Replacing residues in an antibody against a bacterial RNA-binding protein

The target, a bacterial RNA-binding protein or one domain of it: MTTLAFALDGEYIELKSLLKLTDLVSSGGEAKVVIDDGQVTVDGQVETRKACKIRLGQVVEFAGTRILIEAP

The starting antibody Fv: VH: EVQLLESGGGLVQPGGSLRLSCAASGFTFRKNVMSWVRQAPGKGLEWVSSIVDIDDSTYYADSVKGRFTISRDNSKNTLYLQMNSLRAEDTAVYYCARFPLIVPVGEPMEPVWGQGTTVTVSS VL: QAVLTQPASLSASPGASASLTCTLRSGFSVGSYNIYWYQQKPGSPPQYLLRYRSDSDKQQGSGVPSRFSGSKDASANAGILLISGLQSEDEADYYCMIYRNYGDVFGGGTKLTVL

Predicted starting complex, target first:
């Protein structure tokens, strides 16, 4: 399990954008596929909305990587 | 080792233009916020502009909006600041800065600054 | 209206401690932000000192002596930089900063004089 910290400087980041930024997927198309497939969890719950708003203090998991959403 | 080196400063008349460069080494621009911060003689630090790798979004201080353009060339690992319609109040040392957006937990999320390049706007 | 307010100057004796404050404007809660601190000596670029969010979430800059530390005073809505065991080389300008809306928001700076 790899754990990353992402510095969120705003109200939210969309789930697809977070996955792209962390290099967990190579494109927005790939992000949509893995999210639609139910491969991504947010705070331990499967999330299928690619535009899901991810906020400070949440935890995103995909493909053995855990992303903590922290203040910059 | 992360390093930033600014260049392109100089003396220019009011209304003129100048392009600053910031050469980066030890990292790539992906997963970072790159910024310009300036300091007028005897004054404090003032944020000027940022560019963010999420969607190539750019952000500007109100004092420079419409006159300055931040950009980057990932193939040259170089950040730019195009300054147009320069005014005397733009006279300052201009610093390039980097803030990492994503780090492995336990690694420092440490800001890095260059040494600065001086811009003087005077007739 | 400034977001971050710092006193313009502060004096302290060698060997003493200096407590530098960085007060956030109403509408900003100090508990919500990492407070970044920079030291700047004449003719030099700013040097990153440390950031402080909480005792369990803080970071000392590379090579920065442990006599520099951060804290917060929630009742004053302020970040604090504590410099203990003051030395003559600590005479400098000190800036606080927060990240907001992808911009760096700086305080006006405090000139520390060591006499």

Antibody residues carry HC for the heavy chain or LC for the light, and all others belong to the target. Numbering is sequential along each chain. Every structure and binding effect here is computed, and none is measured.

The site has three parts. CDR-H3 runs along the target strand from Thr3 to Ala7, hydrogen-bonding backbone to backbone. The heavy-chain loops also meet the helical Leu21 and Thr22 and the adjoining Asp23, while the light chain reaches the loop residues Asp9, Ala71 and Pro72. Each round starts from the best design so far, the parent, and is compared with it.

Round 1. In CDR-H3, HC Ile102 rests against Leu4, Phe6, Leu21 and Thr22, and HC Met109 against Ala5 and Ala7. What happens to affinity with HC Ile102 to Val and HC Met109 to Ala? Prediction: affinity rises, and this becomes the parent. The valine keeps all but Phe6, while the alanine has no lasting contact. Lost contacts do not explain a gain, and neither replacement can be credited alone.

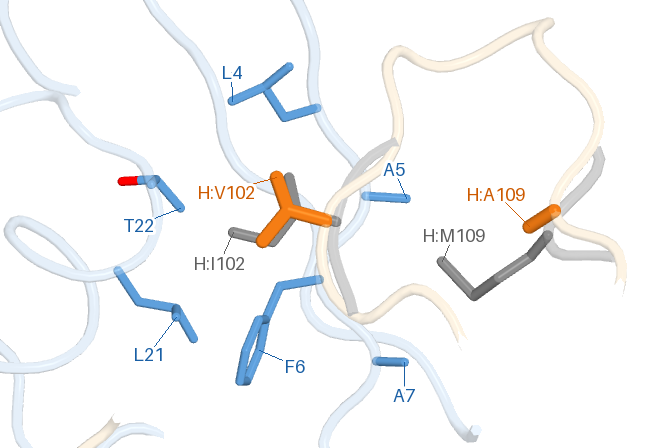
HC Ile102 to Val and HC Met109 to Ala near Leu4, Ala7 and Leu21, with old side chains gray, new ones orange and target residues blue. In every panel, a dashed line is a polar contact in that particular model; some don't hold up in repeat predictions, and the text doesn't count them.

Round 2. LC Tyr102, in CDR-L3, lies against Asp9 and hydrogen-bonds to it through its backbone. Is LC Tyr102 to Asn an improvement on the parent? Prediction: no, a large step backward. The variant cannot be placed reliably on the target. Asparagine offers the same backbone, so the ring probably matters, either covering Asp9 or steadying the loop.

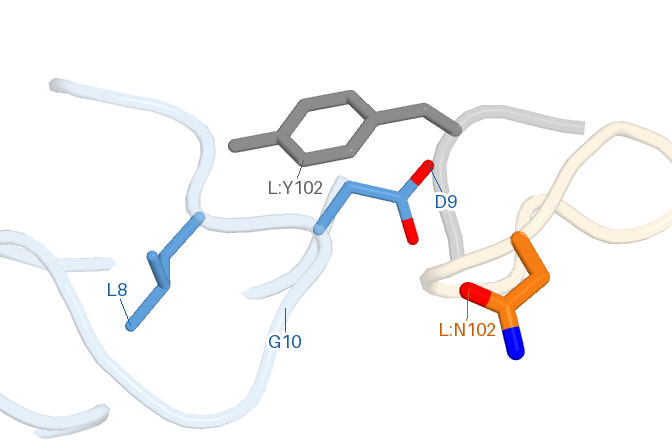
LC Tyr102 to Asn, overlaid on the parent's pose beside Leu8, Asp9 and Gly10.

Round 3. HC Val105, in CDR-H3, pairs backbones with Thr3 and touches Thr3, Leu4 and Ala5. The backbone of LC Asn101, in CDR-L3, bonds to Asp9. Do HC Val105 to Trp and LC Asn101 to Arg make the binder less effective? Prediction: yes, far less effective. No dependable arrangement of the complex emerges. Both newcomers are bulkier and may crowd the backbone bonds, but either could be responsible.

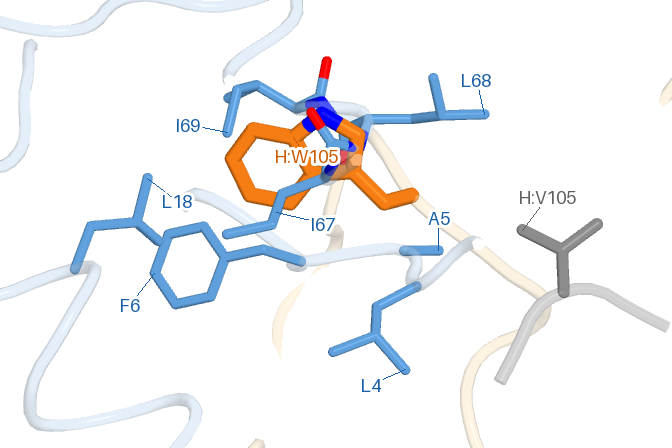
HC Val105 to Trp, overlaid on the parent's pose near Leu4, Ala5 and Leu68.

Round 4. LC Asn34, in CDR-L1, hydrogen-bonds to the backbone of Ala71 and Pro72 and leans on the proline. Is LC Asn34 to Asp likely to hurt the interaction? Prediction: yes, badly. The antibody's placement becomes uncertain. Aspartate has nearly the same shape, but its side chain cannot donate a hydrogen bond, and its charge plausibly repels the oxygens at the end of the target chain.

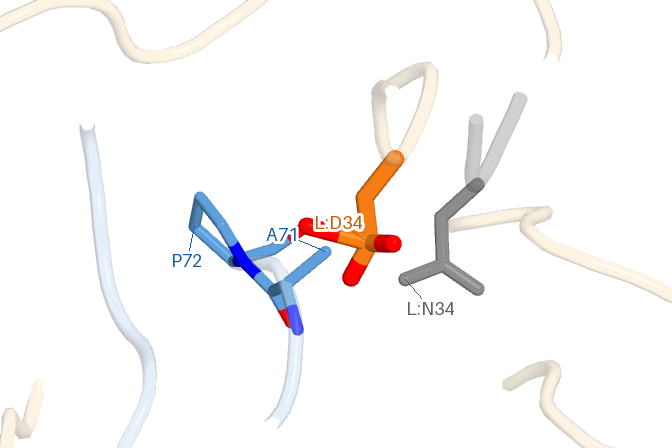
LC Asn34 to Asp beside Ala71 and Pro72.

Round 5. In CDR-H3, HC Phe99 touches Ala7 and Pro72, and HC Leu101 pairs backbones with Ala7. Do HC Phe99 to Leu and HC Leu101 to Tyr favour binding or disfavour it? Prediction: they strongly disfavour it. The tyrosine keeps the backbone bond and reaches Phe6 and Leu21, and LC Arg53 meets Ala71, but HC Leu99 loses hold of the target. Losing one ring or accommodating the other could be the cost.

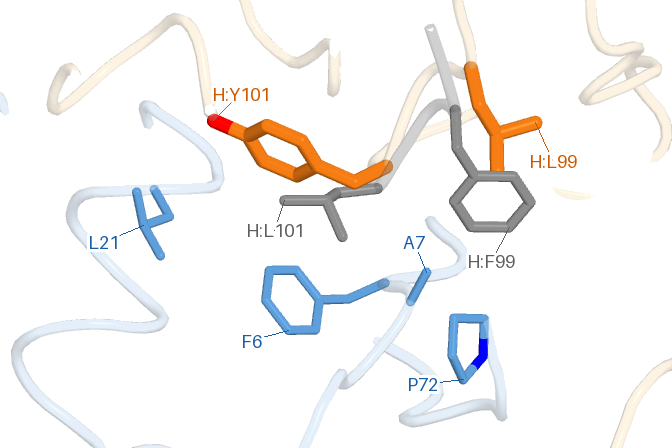
HC Phe99 to Leu and HC Leu101 to Tyr, with Phe6, Ala7, Leu21 and Pro72.

Round 6. Return to LC Asn34 and its hydrogen bonding to the backbone of Ala71 and Pro72. Is the binder improved by LC Asn34 to Tyr? Prediction: it appears not; binding worsens. The ring lies against both residues without those bonds, although HC Arg30 gains a bond to the Leu21 backbone. Together with the aspartate result, this suggests that the position needs its small, neutral amide.

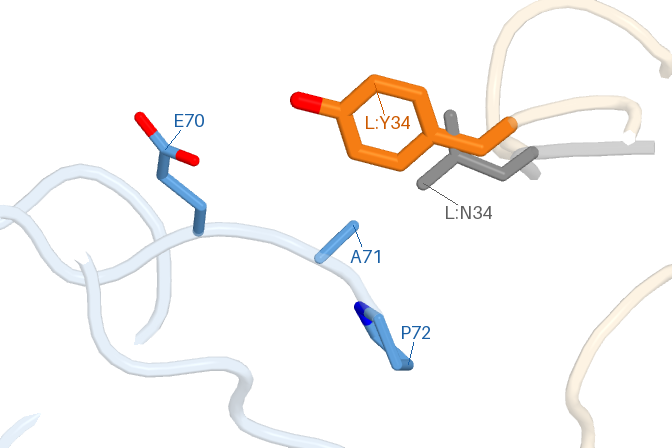
LC Asn34 to Tyr beside Glu70, Ala71 and Pro72.

Round 7. HC Asp55, in CDR-H2, has no consistent contact with the target. What does HC Asp55 to Glu do to affinity? Prediction: affinity rises, and the replacement is carried forward. The longer side chain comes near Glu14, and HC Lys31 now touches Thr22. Neighbouring negative charges should repel, so the local contact does not explain the gain, which may be indirect.

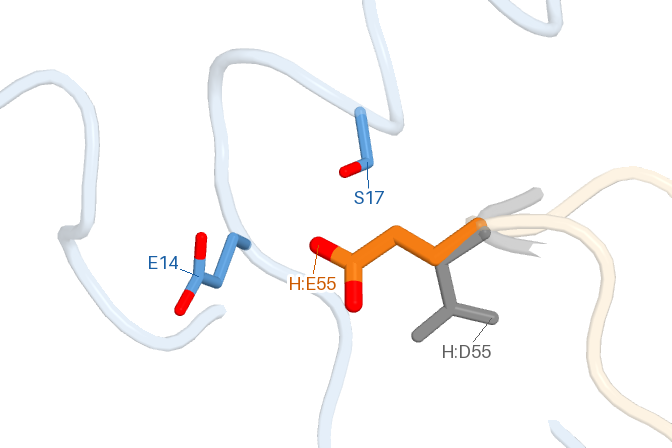
HC Asp55 to Glu near Glu14 and Ser17.

Round 8. HC Asp53, also in CDR-H2, only grazes Leu21. Does HC Asp53 to Tyr improve on the parent? Prediction: no, it is a step backward. The ring settles against Leu21, but HC Lys31 loses Thr22 and HC Leu101 loses its packing against Ala7. The added bulk may gain its own contact by displacing the neighbouring loops.

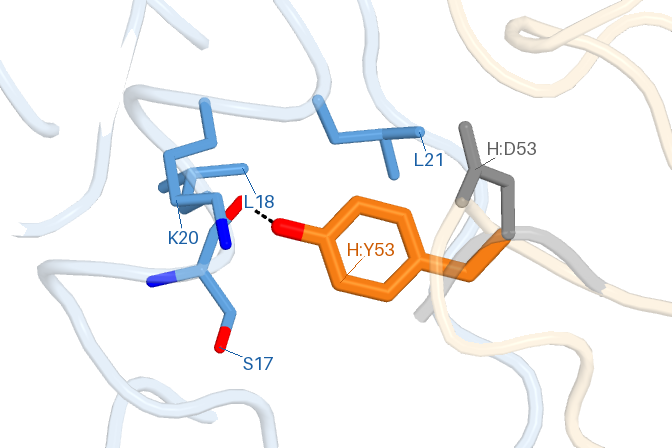
HC Asp53 to Tyr with Ser17, Leu18, Lys20 and Leu21.

Round 9. LC Tyr99, in CDR-L3, sits against Pro72. Does LC Tyr99 to Lys make the binder less effective? Prediction: no, more effective, and it joins the parent. Lysine still touches Pro72. HC Asp53 and HC Leu101 close onto Leu21, HC Arg30 switches its bond from the Lys20 backbone to that of Leu21, and HC Phe99 releases Ala7 and Pro72. The benefit may come from reseating the heavy chain around Leu21.

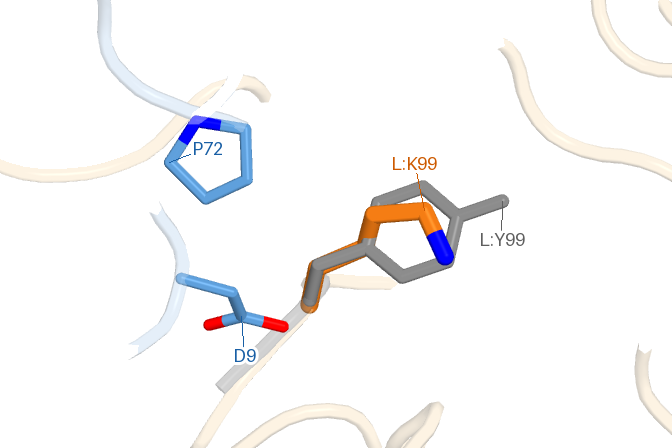
LC Tyr99 to Lys with Asp9 and Pro72.

Round 10. HC Lys31, in CDR-H1, touches Thr22 and forms a salt bridge with Asp23. Would you expect HC Lys31 to Gln to hurt the interaction? Prediction: no, it stays about the same, and the parent stands. Glutamine hydrogen-bonds to Asp23 and the Leu21 backbone, which apparently makes up for the lost charge pair.

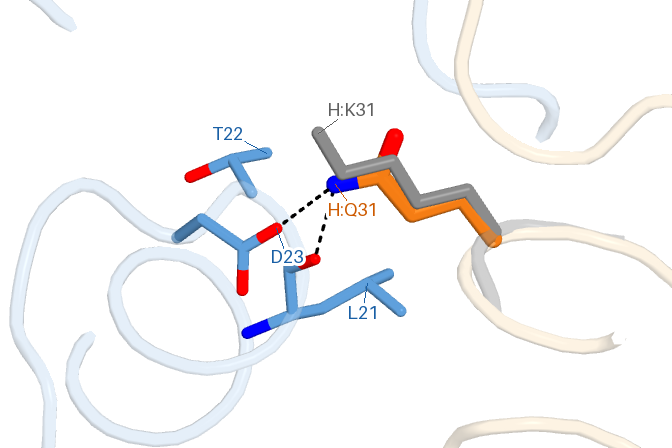
HC Lys31 to Gln beside Leu21, Thr22 and Asp23.

Round 11. HC Asp53 now rests against Leu21. Does HC Asp53 to Ser favour binding or disfavour it? Prediction: it strongly disfavours it. Serine scarcely reaches Leu21. HC Arg30 loses its bond to the Leu21 backbone, HC Lys31 leaves Thr22 and HC Leu101 leaves Phe6, though HC Phe99 regains Pro72. With larger and smaller side chains both faring worse, aspartate's size or charge seems to help organise this patch.

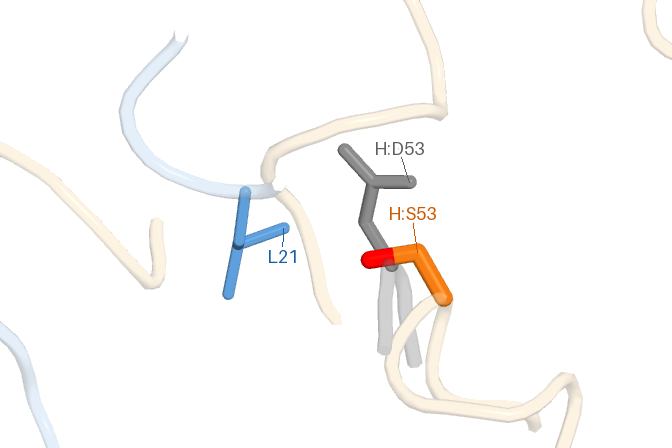
HC Asp53 to Ser beside Leu21.

Round 12. HC Lys31 still holds Thr22 and its salt bridge with Asp23. Is the binder improved by HC Lys31 to Asn? Prediction: it appears not; binding weakens. Asparagine bonds to the same partners as glutamine, and HC Val102 gains Phe6. However, HC Arg30 and HC Asp53 lose their holds on Leu21, and HC Ile54 leaves Phe6. Perhaps the shorter amide reaches its partners only by pulling the loops out of place.

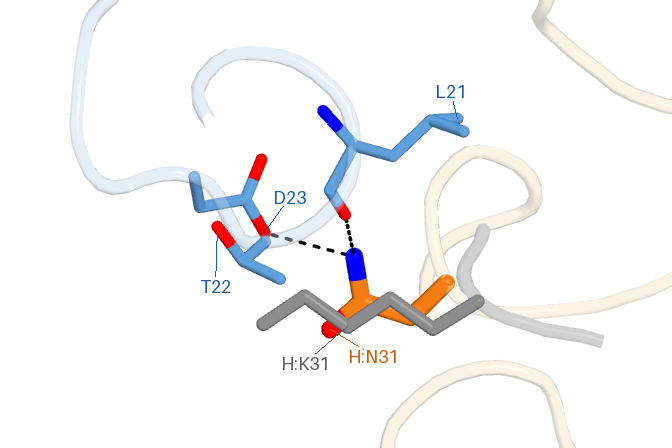
HC Lys31 to Asn beside Leu21, Thr22 and Asp23.

Round 13. LC Arg100, in CDR-L3, just brushes Asp9. What happens to affinity with LC Arg100 to Ala? Prediction: it holds roughly steady, so the parent stays. Alanine makes the same faint contact. Despite its charge being opposite to that of Asp9, the arginine seems to contribute little.

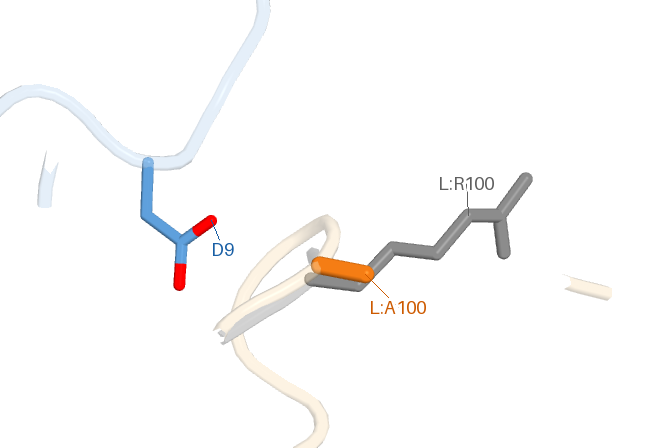
LC Arg100 to Ala near Asp9.

Round 14. HC Val105 pairs backbones with Thr3 and lies against Thr3 and Leu4. Is HC Val105 to Ile an improvement on the parent? Prediction: no, it is on par and is not kept. Isoleucine retains the bond and packing at Thr3 but loses Leu4. Both side chains are beta-branched and suit an extended strand, which may explain the tolerance.

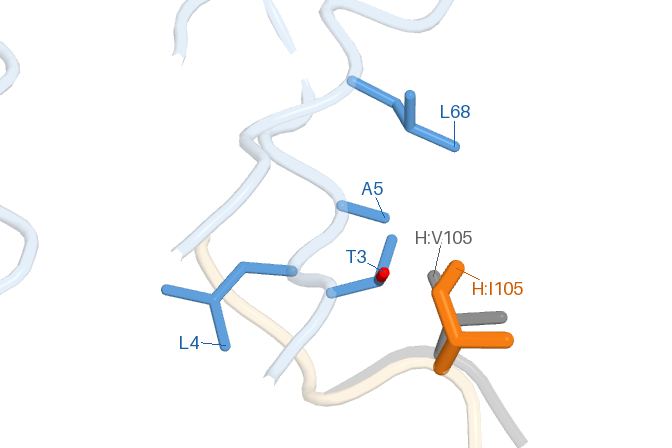
HC Val105 to Ile with Thr3, Leu4, Ala5 and Leu68.

Round 15. LC Asn101 bonds to Asp9 through its backbone. Does LC Asn101 to Ser leave the binder less effective? Prediction: yes, much less effective. The backbone bond survives and HC Arg30 gains a bond to the Lys20 backbone, but LC Tyr102 comes off Gly10 and HC Asp53 off Leu21. The asparagine may shape its loop, although the contacts do not fully account for so large a drop.

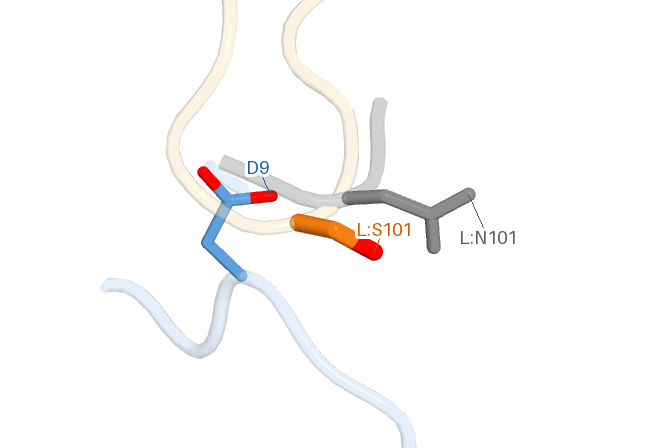
LC Asn101 to Ser beside Asp9.

Round 16. HC Leu101 touches Phe6 and Leu21 while pairing backbones with Ala7, and LC Arg53, in CDR-L2, leans on Ala71. Are HC Leu101 to Phe and LC Arg53 to Gly likely to hurt the interaction? Prediction: yes, they hurt it. Phenylalanine keeps leucine's partners, but glycine gives up Ala71. HC Val102 gains Phe6, while HC Arg30 and HC Asp53 lose their holds on Leu21 and HC Lys31 leaves Thr22. Crowding by the ring or the missing arginine could each contribute.

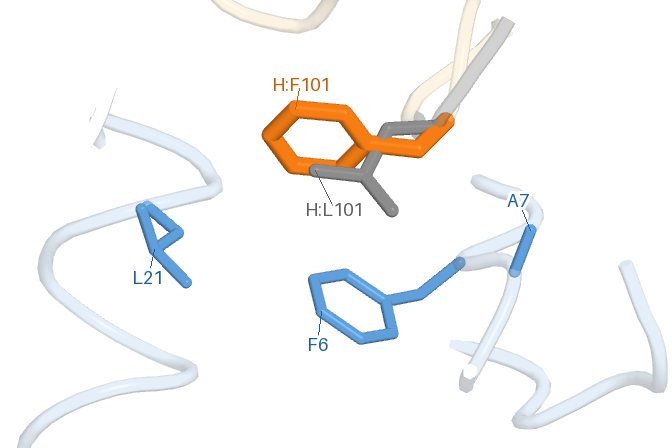
HC Leu101 to Phe with Phe6, Ala7 and Leu21.

Round 17. LC Gly103, in CDR-L3, has only glancing contact with Asp9. Does LC Gly103 to Arg favour binding or disfavour it? Prediction: neither, it seems, and the parent is unchanged. Arginine stays just as marginal and forms no salt bridge, probably because its side chain lies away from the target.

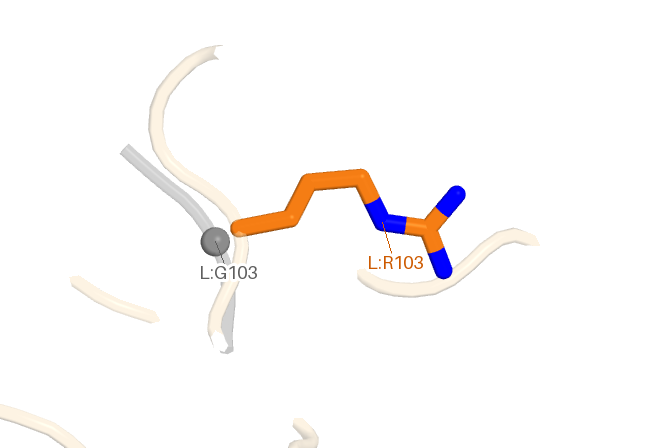
LC Gly103 to Arg, with no target residue near enough to draw.

Round 18. LC Arg53 rests on Ala71, and LC Lys99 on Pro72. Is the binder improved by LC Arg53 to Tyr with LC Lys99 to Tyr? Prediction: it appears not; binding worsens. LC Tyr53 hardly reaches Ala71, while LC Tyr99 keeps Pro72. HC Phe99 regains Ala7 and Pro72 and HC Arg30 the Lys20 backbone, but HC Asp53 and HC Leu101 leave Leu21, and LC Tyr102 leaves Gly10. This largely reverses round 9, suggesting that the restored tyrosine contributes, though the other replacement's share is unknown.

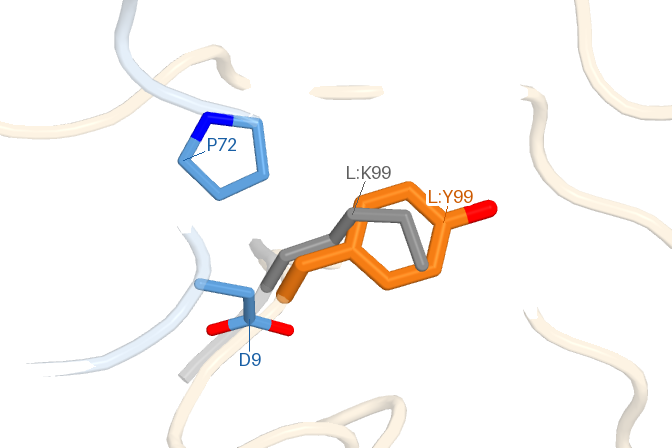
LC Lys99 to Tyr with Asp9 and Pro72.

The best design overall carries HC Ile102 to Val, HC Met109 to Ala, HC Asp55 to Glu and LC Tyr99 to Lys. Its interface is modelled with confidence, and it is predicted to bind far better than the start.

Its sequence: VH: EVQLLESGGGLVQPGGSLRLSCAASGFTFRKNVMSWVRQAPGKGLEWVSSIVDIEDSTYYADSVKGRFTISRDNSKNTLYLQMNSLRAEDTAVYYCARFPLVVPVGEPAEPVWGQGTTVTVSS VL: QAVLTQPASLSASPGASASLTCTLRSGFSVGSYNIYWYQQKPGSPPQYLLRYRSDSDKQQGSGVPSRFSGSKDASANAGILLISGLQSEDEADYYCMIKRNYGDVFGGGTKLTVL

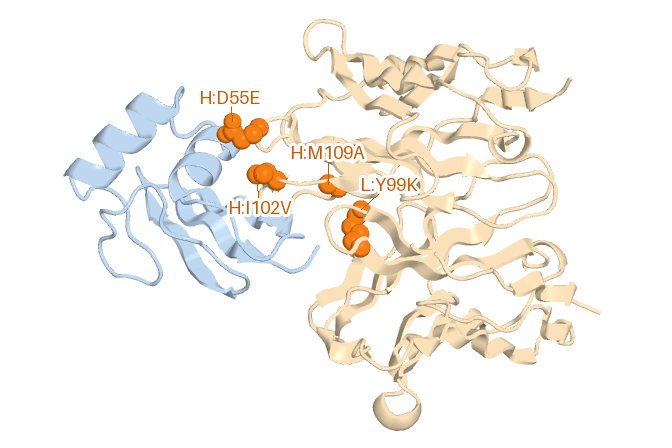
The whole final complex, with the target pale blue, the antibody pale orange and side chains that differ from the start as orange spheres.

So what does this target want? The predictions favour a CDR-H3 that pairs with the target strand through the backbones of HC Leu101, HC Val103 and HC Val105. They favour modest aliphatic side chains at HC 101, 102 and 105, which together cover Leu4, Phe6 and Leu21. By the helix, they favour HC Asp53 against Leu21, with HC Arg30 and a long polar residue at HC 31, lysine or glutamine, engaging Asp23. Glutamate is preferred to aspartate at HC 55, for reasons that remain unclear.

On the light chain, the predictions favour the amide of LC Asn34 at the backbone of Ala71 and Pro72, lysine over tyrosine at LC 99, and LC Asn101 and LC Tyr102 at Asp9. They argue against an acid or a ring at LC 34, tyrosine or serine at HC 53, asparagine at HC 31, and smaller side chains at LC 101 and 102. Aromatics at HC 101 and 105 are also suspect, though they appear only in paired replacements.